User: The target is an actinomycete (S)-ureidoglycine aminohydrolase cupin domain-containing protein.

Target sequence: MSDRLLSPDVLAHDLAPLTTLGDAEVGLWGMEPGVDHDTEADEVFVVLAGRGTVEFEDGEVVDLAPGVAVRLRAGERTTWTVTERLRKVYVAR

Starting nanobody, numbered sequentially: QVQLVESGGALVQPGGSLRLSCAASGFTSNNIILRWYRQAPGKEREWVAGMNRSGSFTSYEDSVKGRFTISRDDARNTVYLQMNSLKPEDTAVYYCNVFYSGDYWGQGTQVTVSS

A model of the two together, with the target as the first chain:
Amino acid sequence: MSDRLLSPDVLAHDLAPLTTLGDAEVGLWGMEPGVDHDTEADEVFVVLAGRGTVEFEDGEVVDLAPGVAVRLRAGERTTWTVTERLRKVYVAR
Amino acid sequence: QVQLVESGGALVQPGGSLRLSCAASGFTSNNIILRWYRQAPGKEREWVAGMNRSGSFTSYEDSVKGRFTISRDDARNTVYLQMNSLKPEDTAVYYCNVFYSGDYWGQGTQVTVSS
Repeated sequence: MSDRLLSPDVLAHDLAPLTTLGDAEVGLWGMEPGVDHDTEADEVFVVLAGRGTVEFEDGEVVDLAPGVAVRLRAGERTTWTVTERLRKVYVAR
Repeated sequence: QVQLVESGGALVQPGGSLRLSCAASGFTSNNIILRWYRQAPGKEREWVAGMNRSGSFTSYEDSVKGRFTISRDDARNTVYLQMNSLKPEDTAVYYCNVFYSGDYWGQGTQVTVSS
């Protein structure tokens, strides 16, 4: 079996691990419309679908839309507000 | 300290049902991914099911979809895997996993499906 192809369609699953790269995991994650509060891991993600915002402790707000890439650092407290079903690919450790 | 303890594994007949439990402690974050994996003899560990913290997203490996259900009980800090219509190919050690700044694993619970 080839392990080069991680997924023929990353939007086919809402949540799934895809692979590991060193000690980081590459995977798929999502959130339905709503509001959630999180403490983050060390992560980079790219939005695949959906809309929303993420607000950081210092008041910075980042708009989320397909193609947006965001860097999260371990321990950051965030508030996610999703207005359209959000789907992302992440690299996280 | 993060700890995961699985229970509920048993010997069952084909077509039977089991519910696995995973007692999860030491987590304070809402940004966790709750998962079940399994490892059959002679095979690599494979992902079975996952959910986000709120339960608003669940996802399943194709061979278990429609038969297995992942869920959680926040009050008990427990993750469940309800397994219905069990088949011999579901025989494996089942592992609870939490992804939160790295992977956290339990020691596993054995499920054997045999007549």

Model: Every structure and binding effect here is a model's prediction, with no assay behind it.

User: The first round is N31R/F57Y. In CDR1, Asn31 hydrogen-bonds to the target's Asp38 and Glu40. In CDR2, Phe57 rests on the target's Asp14, Leu15, Gly30 to Glu32, Arg85 and Arg87. Briefly, what happens to binding?

Model: The pair is predicted to impair it severely. No reliable pose emerges, so neither mutation can be singled out. The starting design remains the current lead.

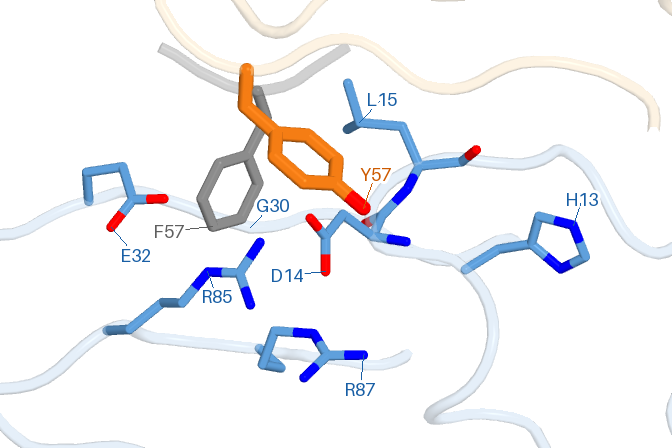
F57Y overlaid on the starting pose near the target's Leu15, Glu32 and Arg85, with the old side chain gray, the new one orange and target residues blue. Throughout, dashed lines are the polar contacts of just the one model drawn; the text goes by what most predictions agree on, which may be fewer bonds.

User: Is F57T, at that same contact, likely to gain or lose affinity?

Model: Likely to lose it, and the pose becomes uncertain. Threonine is probably too small and polar to cover the surface beneath the ring. Phe57 stays.

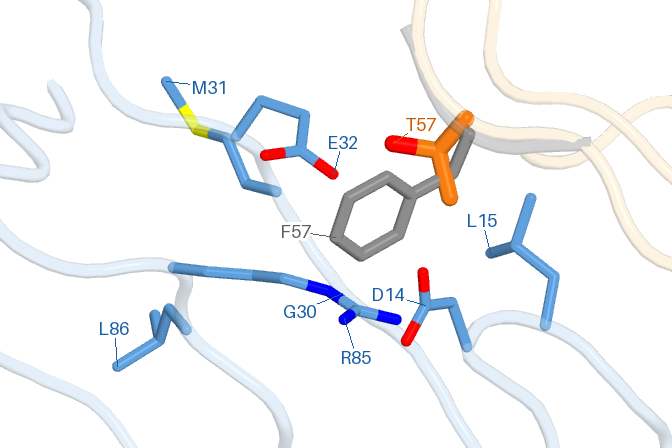
F57T beside the target's Asp14, Leu15, Glu32 and Arg85.

User: Ser101 in CDR3 only grazes the target's Ala41 and Arg93. How would you characterise S101G?

Model: Favourable: predicted binding improves. Glycine brushes the same target residues and also Ala92. Such light contacts explain little, but removing the side chain may let the loop settle more comfortably. This becomes the current lead.

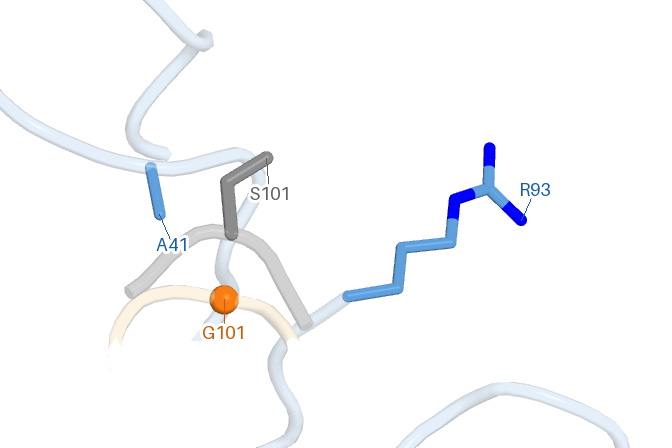
S101G near the target's Ala41 and Arg93.

User: Next is N52S/Y100V. Asn52 in CDR2 skims the target's Leu15. Tyr100 in CDR3 lies against the target's Glu40 and hydrogen-bonds to the backbone of Thr39 and Glu40. What is the effect?

Model: Modelled binding is badly impaired, with no dependable pose. Valine's side chain cannot form hydrogen bonds, which is a plausible cause, though N52S may contribute. Neither is kept.

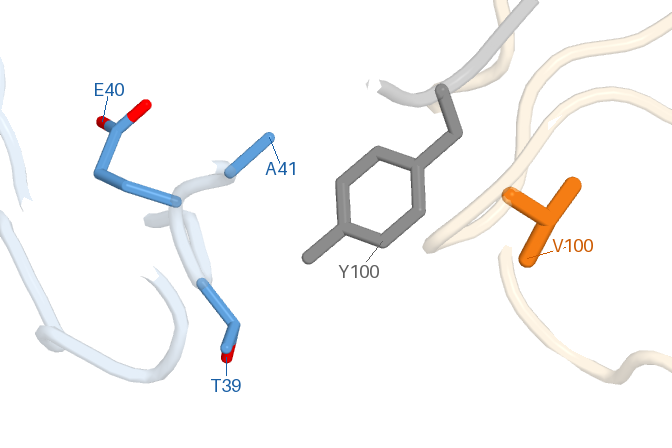
Y100V overlaid on the lead's pose, near the target's Thr39, Glu40 and Ala41.

User: In the current lead, Asn31 hydrogen-bonds to the target's Trp29, Asp38 and Glu40. Would N31R alone gain or lose affinity?

Model: It is likely to lose a great deal, and it cannot be placed with confidence. Arginine's charge looks suited to these acidic neighbours, but its length may disturb the close fit of asparagine. Asn31 stays.

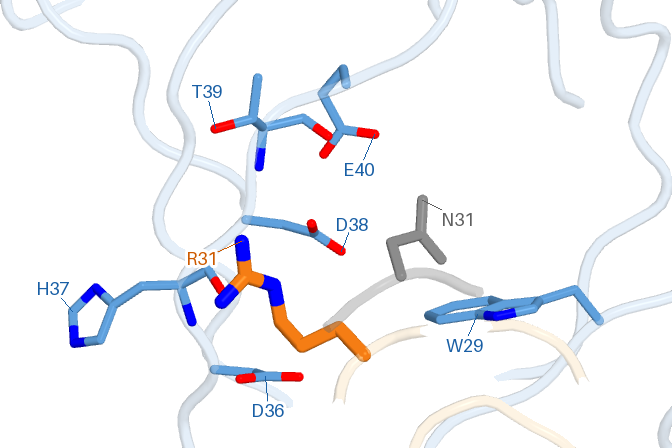
N31R overlaid on the lead's pose, among the target's Trp29, Asp38 and Glu40.

User: Ser59 in CDR2 sits against the target's Leu15 and hydrogen-bonds to its backbone. How does S59T fare?

Model: Very unfavourably: predicted binding suffers heavily, and no trustworthy pose remains. Threonine retains the hydroxyl, so its extra methyl group may crowd a snug site or turn the hydroxyl away. It is dropped.

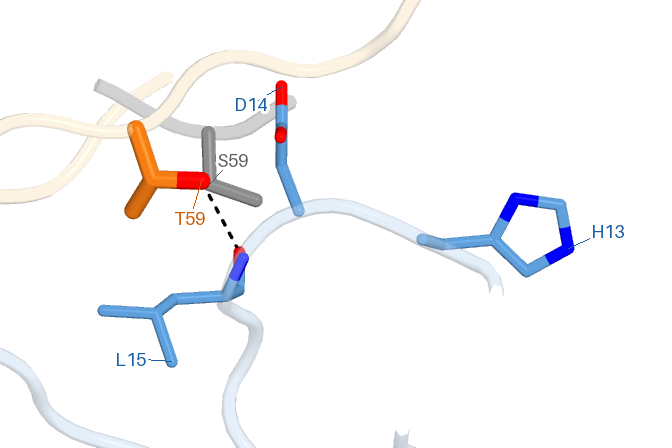
S59T beside the target's His13, Asp14 and Leu15.

User: And S59N, at that same backbone contact?

Model: It is predicted to impair binding, though less drastically. Asparagine keeps the bond to the target's Leu15 and adds packing and a hydrogen bond with His13, while the binder's Asn30 gains a bond to the target's Asp36. The added contacts do not explain the loss, but both substitutions suggest little room beyond serine, which stays.

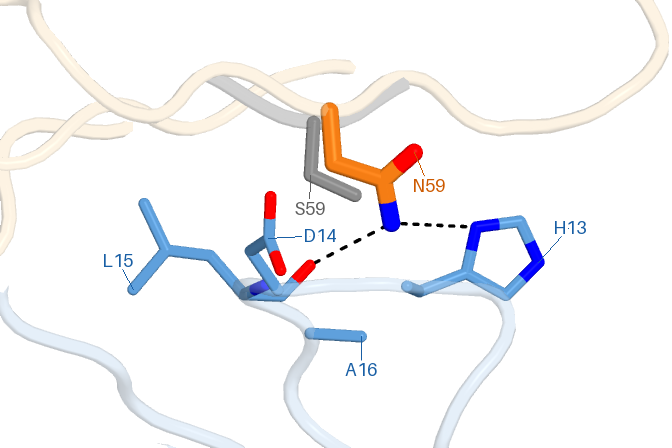
S59N beside the target's His13 and Leu15.

User: Tyr100 leans on the target's Glu40 and bonds to the backbone there and at Thr39. Is Y100H likely to gain or lose affinity?

Model: Likely to gain. Histidine keeps the hydrogen bond to the target's Thr39 backbone, gives up Glu40 and rests on Ala41. A smaller ring that can still hydrogen-bond may fit this polar edge better. The current lead now carries Y100H/S101G.

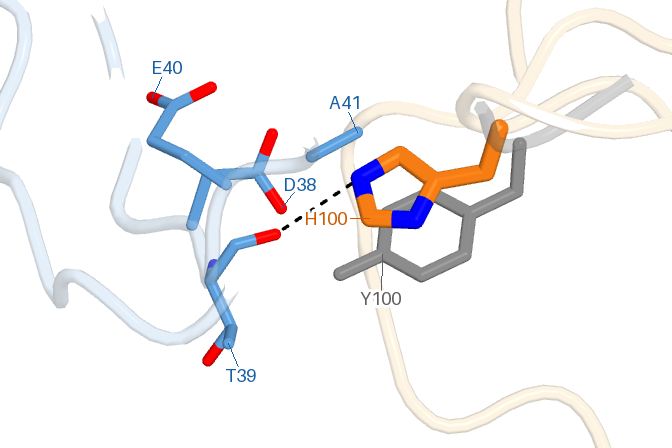
Y100H beside the target's Thr39, Glu40 and Ala41.

User: In this lead, Gly101 makes a backbone-to-backbone hydrogen bond with the target's Arg93. What is your reading of G101F?

Model: Strongly unfavourable: modelled binding falls sharply and the pose is unresolved. A bulky ring probably prevents the close approach of the two backbones, consistent with glycine outdoing serine. Gly101 stays.

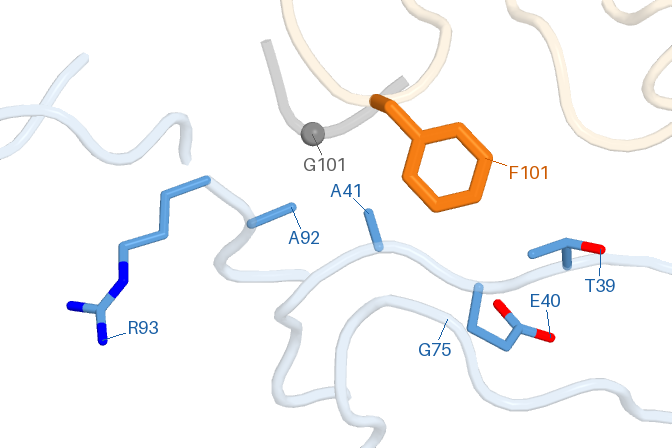
G101F overlaid on the lead's pose, near the target's Ala41, Ala92 and Arg93.

User: N31R/F57Y returns on this lead, where Asn31 bonds to the target's Asp38 and Glu40, and Phe57 covers its patch around Leu15 and Met31. Briefly, the result?

Model: Predicted binding is greatly impaired. Arg31 forms a salt bridge with the target's Asp38 and touches Trp29 and Trp80, but comes near the positively charged Lys88. Tyr57 hydrogen-bonds to the target's Arg85 and leaves Met31. Charge repulsion and altered packing could both matter. The pair is discarded.

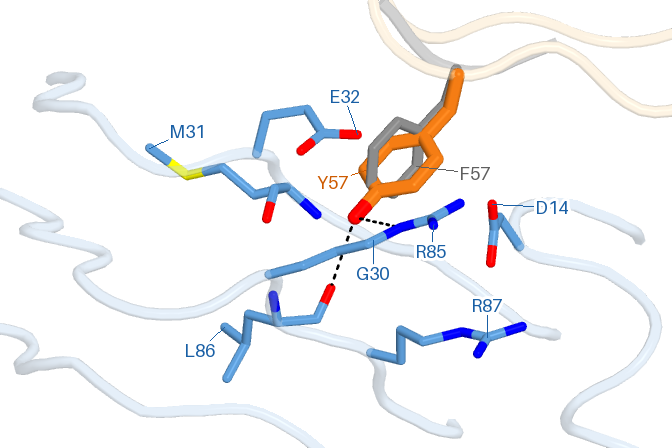
F57Y near the target's Met31, Glu32 and Arg85.

User: Does N31R alone, replacing those same asparagine contacts, gain or lose affinity here?

Model: It is expected to lose affinity, though less than the pair, hinting that Tyr57 adds a cost. Arg31 makes salt bridges with the target's Glu40 and Glu43 but again approaches Lys88. Burying a long, charged side chain beside a like charge may outweigh those bridges. The current lead stands.

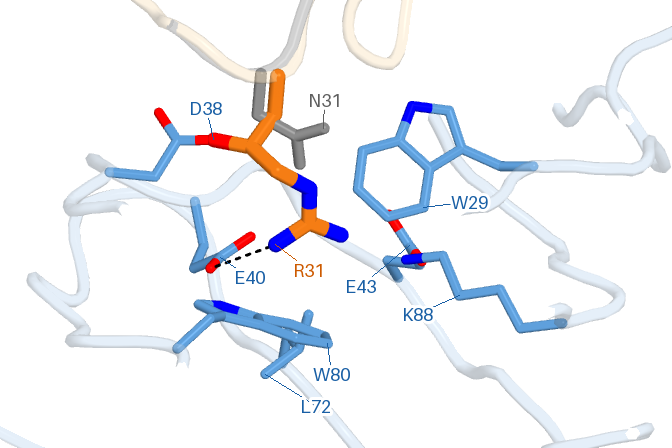
N31R among the target's Trp29, Glu40, Glu43 and Lys88.

User: Asn31's bond to the target's Asp38 runs through its own backbone. How would you describe the effect of N31P?

Model: Highly unfavourable in the prediction, with no convincing pose. Proline lacks both a backbone NH and a polar side chain, and it restricts the loop's shape, so it probably disrupts the local hydrogen bonding. It is not kept.

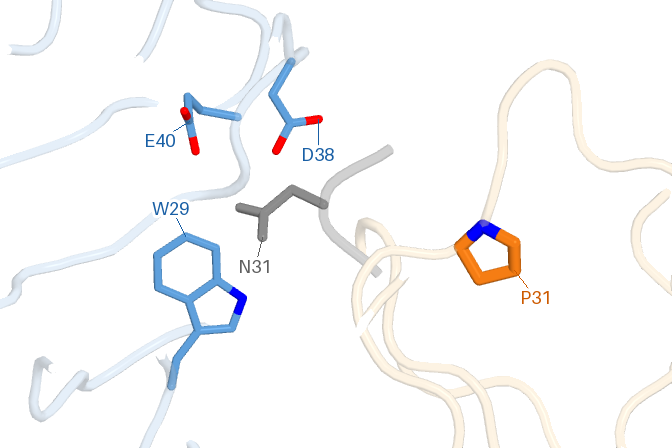
N31P overlaid on the lead's pose, near the target's Trp29, Asp38 and Glu40.

User: Ile33 in CDR1 nestles against the target's Leu15, Trp29 and Tyr90. What does I33P do to binding?

Model: It is predicted to impair it severely, leaving the placement uncertain. Proline likely fills this hydrophobic site poorly and may distort the binder's backbone. Ile33 stays.

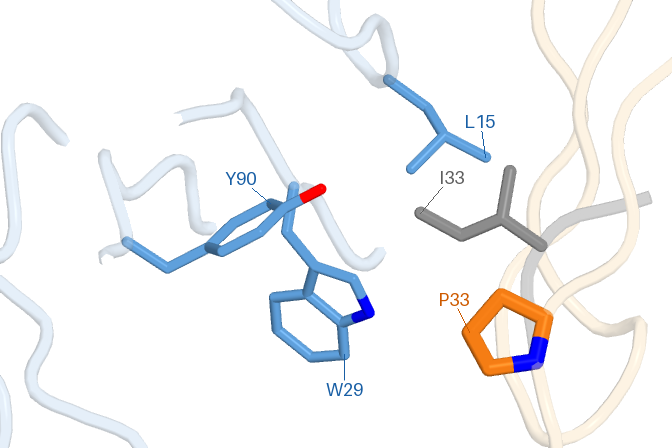
I33P beside the target's Leu15, Trp29 and Tyr90.

User: Now N31H/T58V. Asn31 bonds to the target's Asp38 and Glu40, while Thr58 in CDR2 has no consistent contact. Is affinity likely to rise or fall?

Model: Likely to rise. His31 lies against the target's Trp29 and Trp80, hydrogen-bonds to Asp36 and Asp38, and bonds to Trp29 through its own backbone. Val58 just grazes the target's Asp14. Elsewhere, the binder's Ser56, Ser59 and His100 gain contacts with the target's Glu32, Asp14 and Asp38 respectively, while the binder's Asn30 loses its bond to the target's His37 backbone.

A compact, largely neutral ring plausibly suits this mix of aromatic and acidic residues, but the gain belongs to the pair, since neither mutation is tried alone. Both join the current lead.

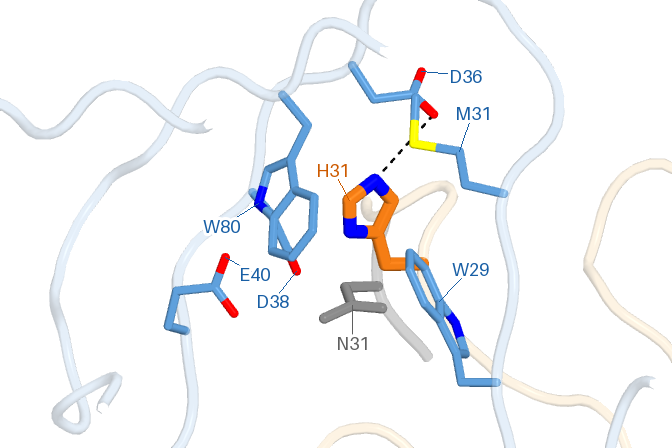
N31H among the target's Trp29, Asp36, Asp38 and Trp80.

User: H31K/D103N replaces that histidine, along with CDR3's Asp103, which sits near the like charge of the target's Glu25. How would you characterise it?

Model: Very unfavourable: computed binding drops steeply. Lys31 forms a salt bridge with the target's Glu40, but loses histidine's hydrogen bonds and its Trp80 contact, and nears Lys88. Asn103 removes the like-charge pairing and hardly reaches the target's Glu25. The resemblance to arginine makes lysine the likelier culprit, though it is not isolated. Neither is kept.

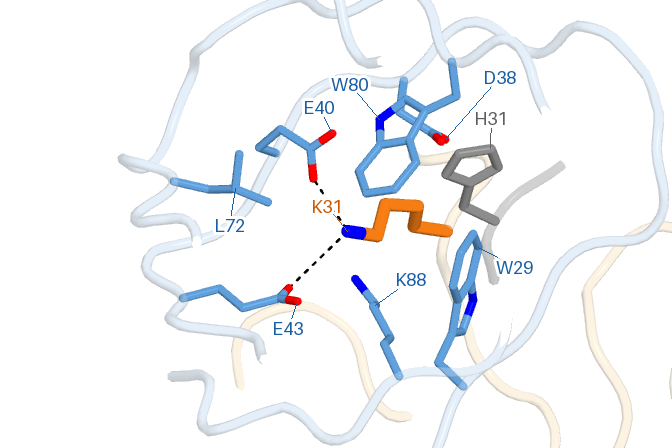
H31K among the target's Trp29, Asp38, Glu40 and Lys88.

User: What about F57I/G102E? Phe57 covers the target's Asp14, Leu15, Gly30 to Glu32 and Arg85, and Gly102 in CDR3 makes no lasting contact.

Model: No appreciable effect is predicted. Ile57 covers the same patch except Arg85, and Glu102 stays clear of the target. Nearby contacts shift: the binder's Ser56 stops packing on the target's Glu32, and His31 loses its backbone bond to the target's Trp29. Isoleucine seems to supply enough hydrophobic bulk, but the current lead is unchanged.

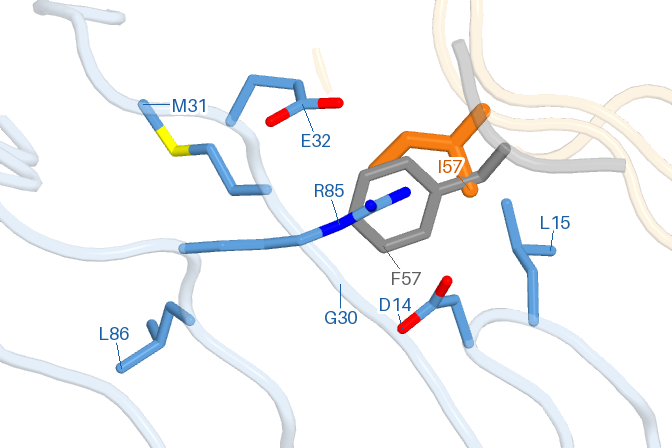
F57I against the target's Leu15, Met31 and Glu32.

User: In CDR3, Phe99 rests on the target's Glu25 and Tyr90, and Gly101 bonds to its Arg93 backbone. Would F99K/G101H gain or lose affinity?

Model: It is likely to lose a lot. Lys99 touches the same target residues without forming a salt bridge. His101 trades the target's Arg93 for the backbone of Thr39 and Glu40. The binder's His100 loses the target's Asp38, and Ile33 loses the target's Leu15. Bulk at 101 may displace the loop, though losing the ring at 99 could also hurt. Both are dropped.

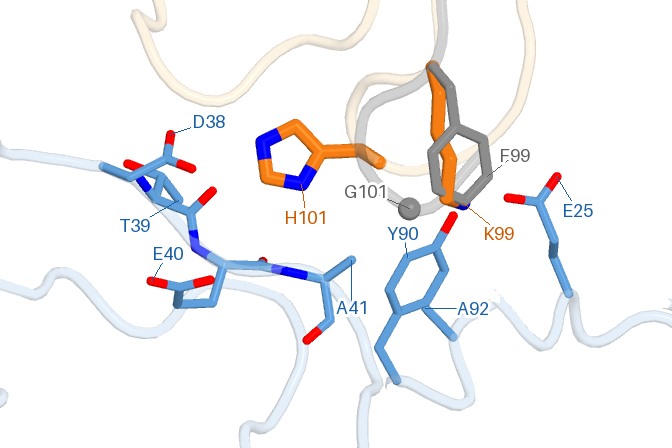
F99K/G101H near the target's Glu25, Thr39, Glu40 and Tyr90.

User: And how would you rate F57I alone, on the patch that Phe57 covers?

Model: Neutral: predicted binding is about the same. Ile57 touches less of the target, keeping Asp14, Leu15 and Glu32, and the neighbouring contacts shift as before. Given threonine's result, hydrophobic bulk appears to matter more than aromaticity. Phe57 stays.

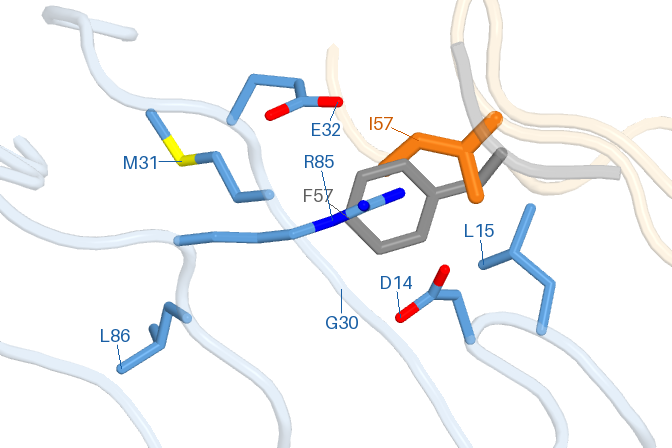
F57I beside the target's Asp14, Leu15 and Glu32.

User: Which design comes out best overall?

Model: The one carrying N31H/T58V/Y100H/S101G, which has a confidently modelled interface and is predicted to bind far better than the start.

Its sequence: QVQLVESGGALVQPGGSLRLSCAASGFTSNHIILRWYRQAPGKEREWVAGMNRSGSFVSYEDSVKGRFTISRDDARNTVYLQMNSLKPEDTAVYYCNVFHGGDYWGQGTQVTVSS

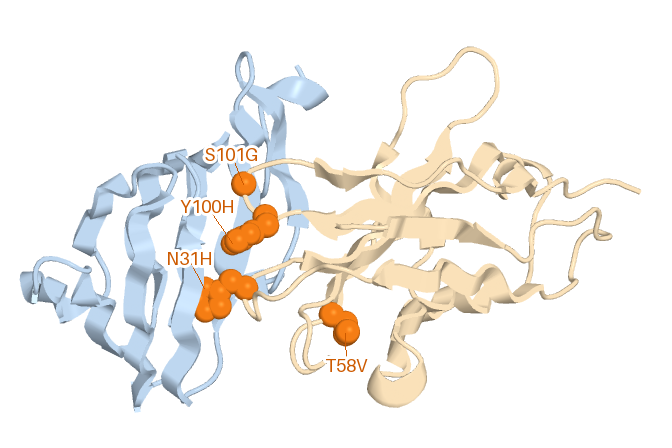
The final complex, with the target pale blue, the binder pale orange and the side chains that differ from the start as orange spheres.

User: What does this target want from a binder?

Model: In CDR1, the predictions favour a compact hydrogen-bonding residue at 31, facing the target's tryptophans and aspartates, with histidine doing best alongside Val58. They also favour hydrophobic Ile33 against the target's Leu15 and Trp29. In CDR2, they favour phenylalanine or isoleucine at 57, and a small serine at 59 to reach the target's backbone. In CDR3, they favour histidine at 100 beside the target's Asp38 and Thr39, and glycine at 101 beside its Arg93.

The binder's Arg35 salt bridge to the target's Glu25 and its Trp47 packing on the target's Ala16 and Pro17 persist but are never varied. Phe99, on the target's Tyr90, is never changed alone.

The predictions argue against long positive side chains at 31, despite the acidic surroundings, and against proline at 31 or 33, threonine at 57, enlarging Ser59 and bulk at 101. Throughout, a close fit appears to count for more than added contacts.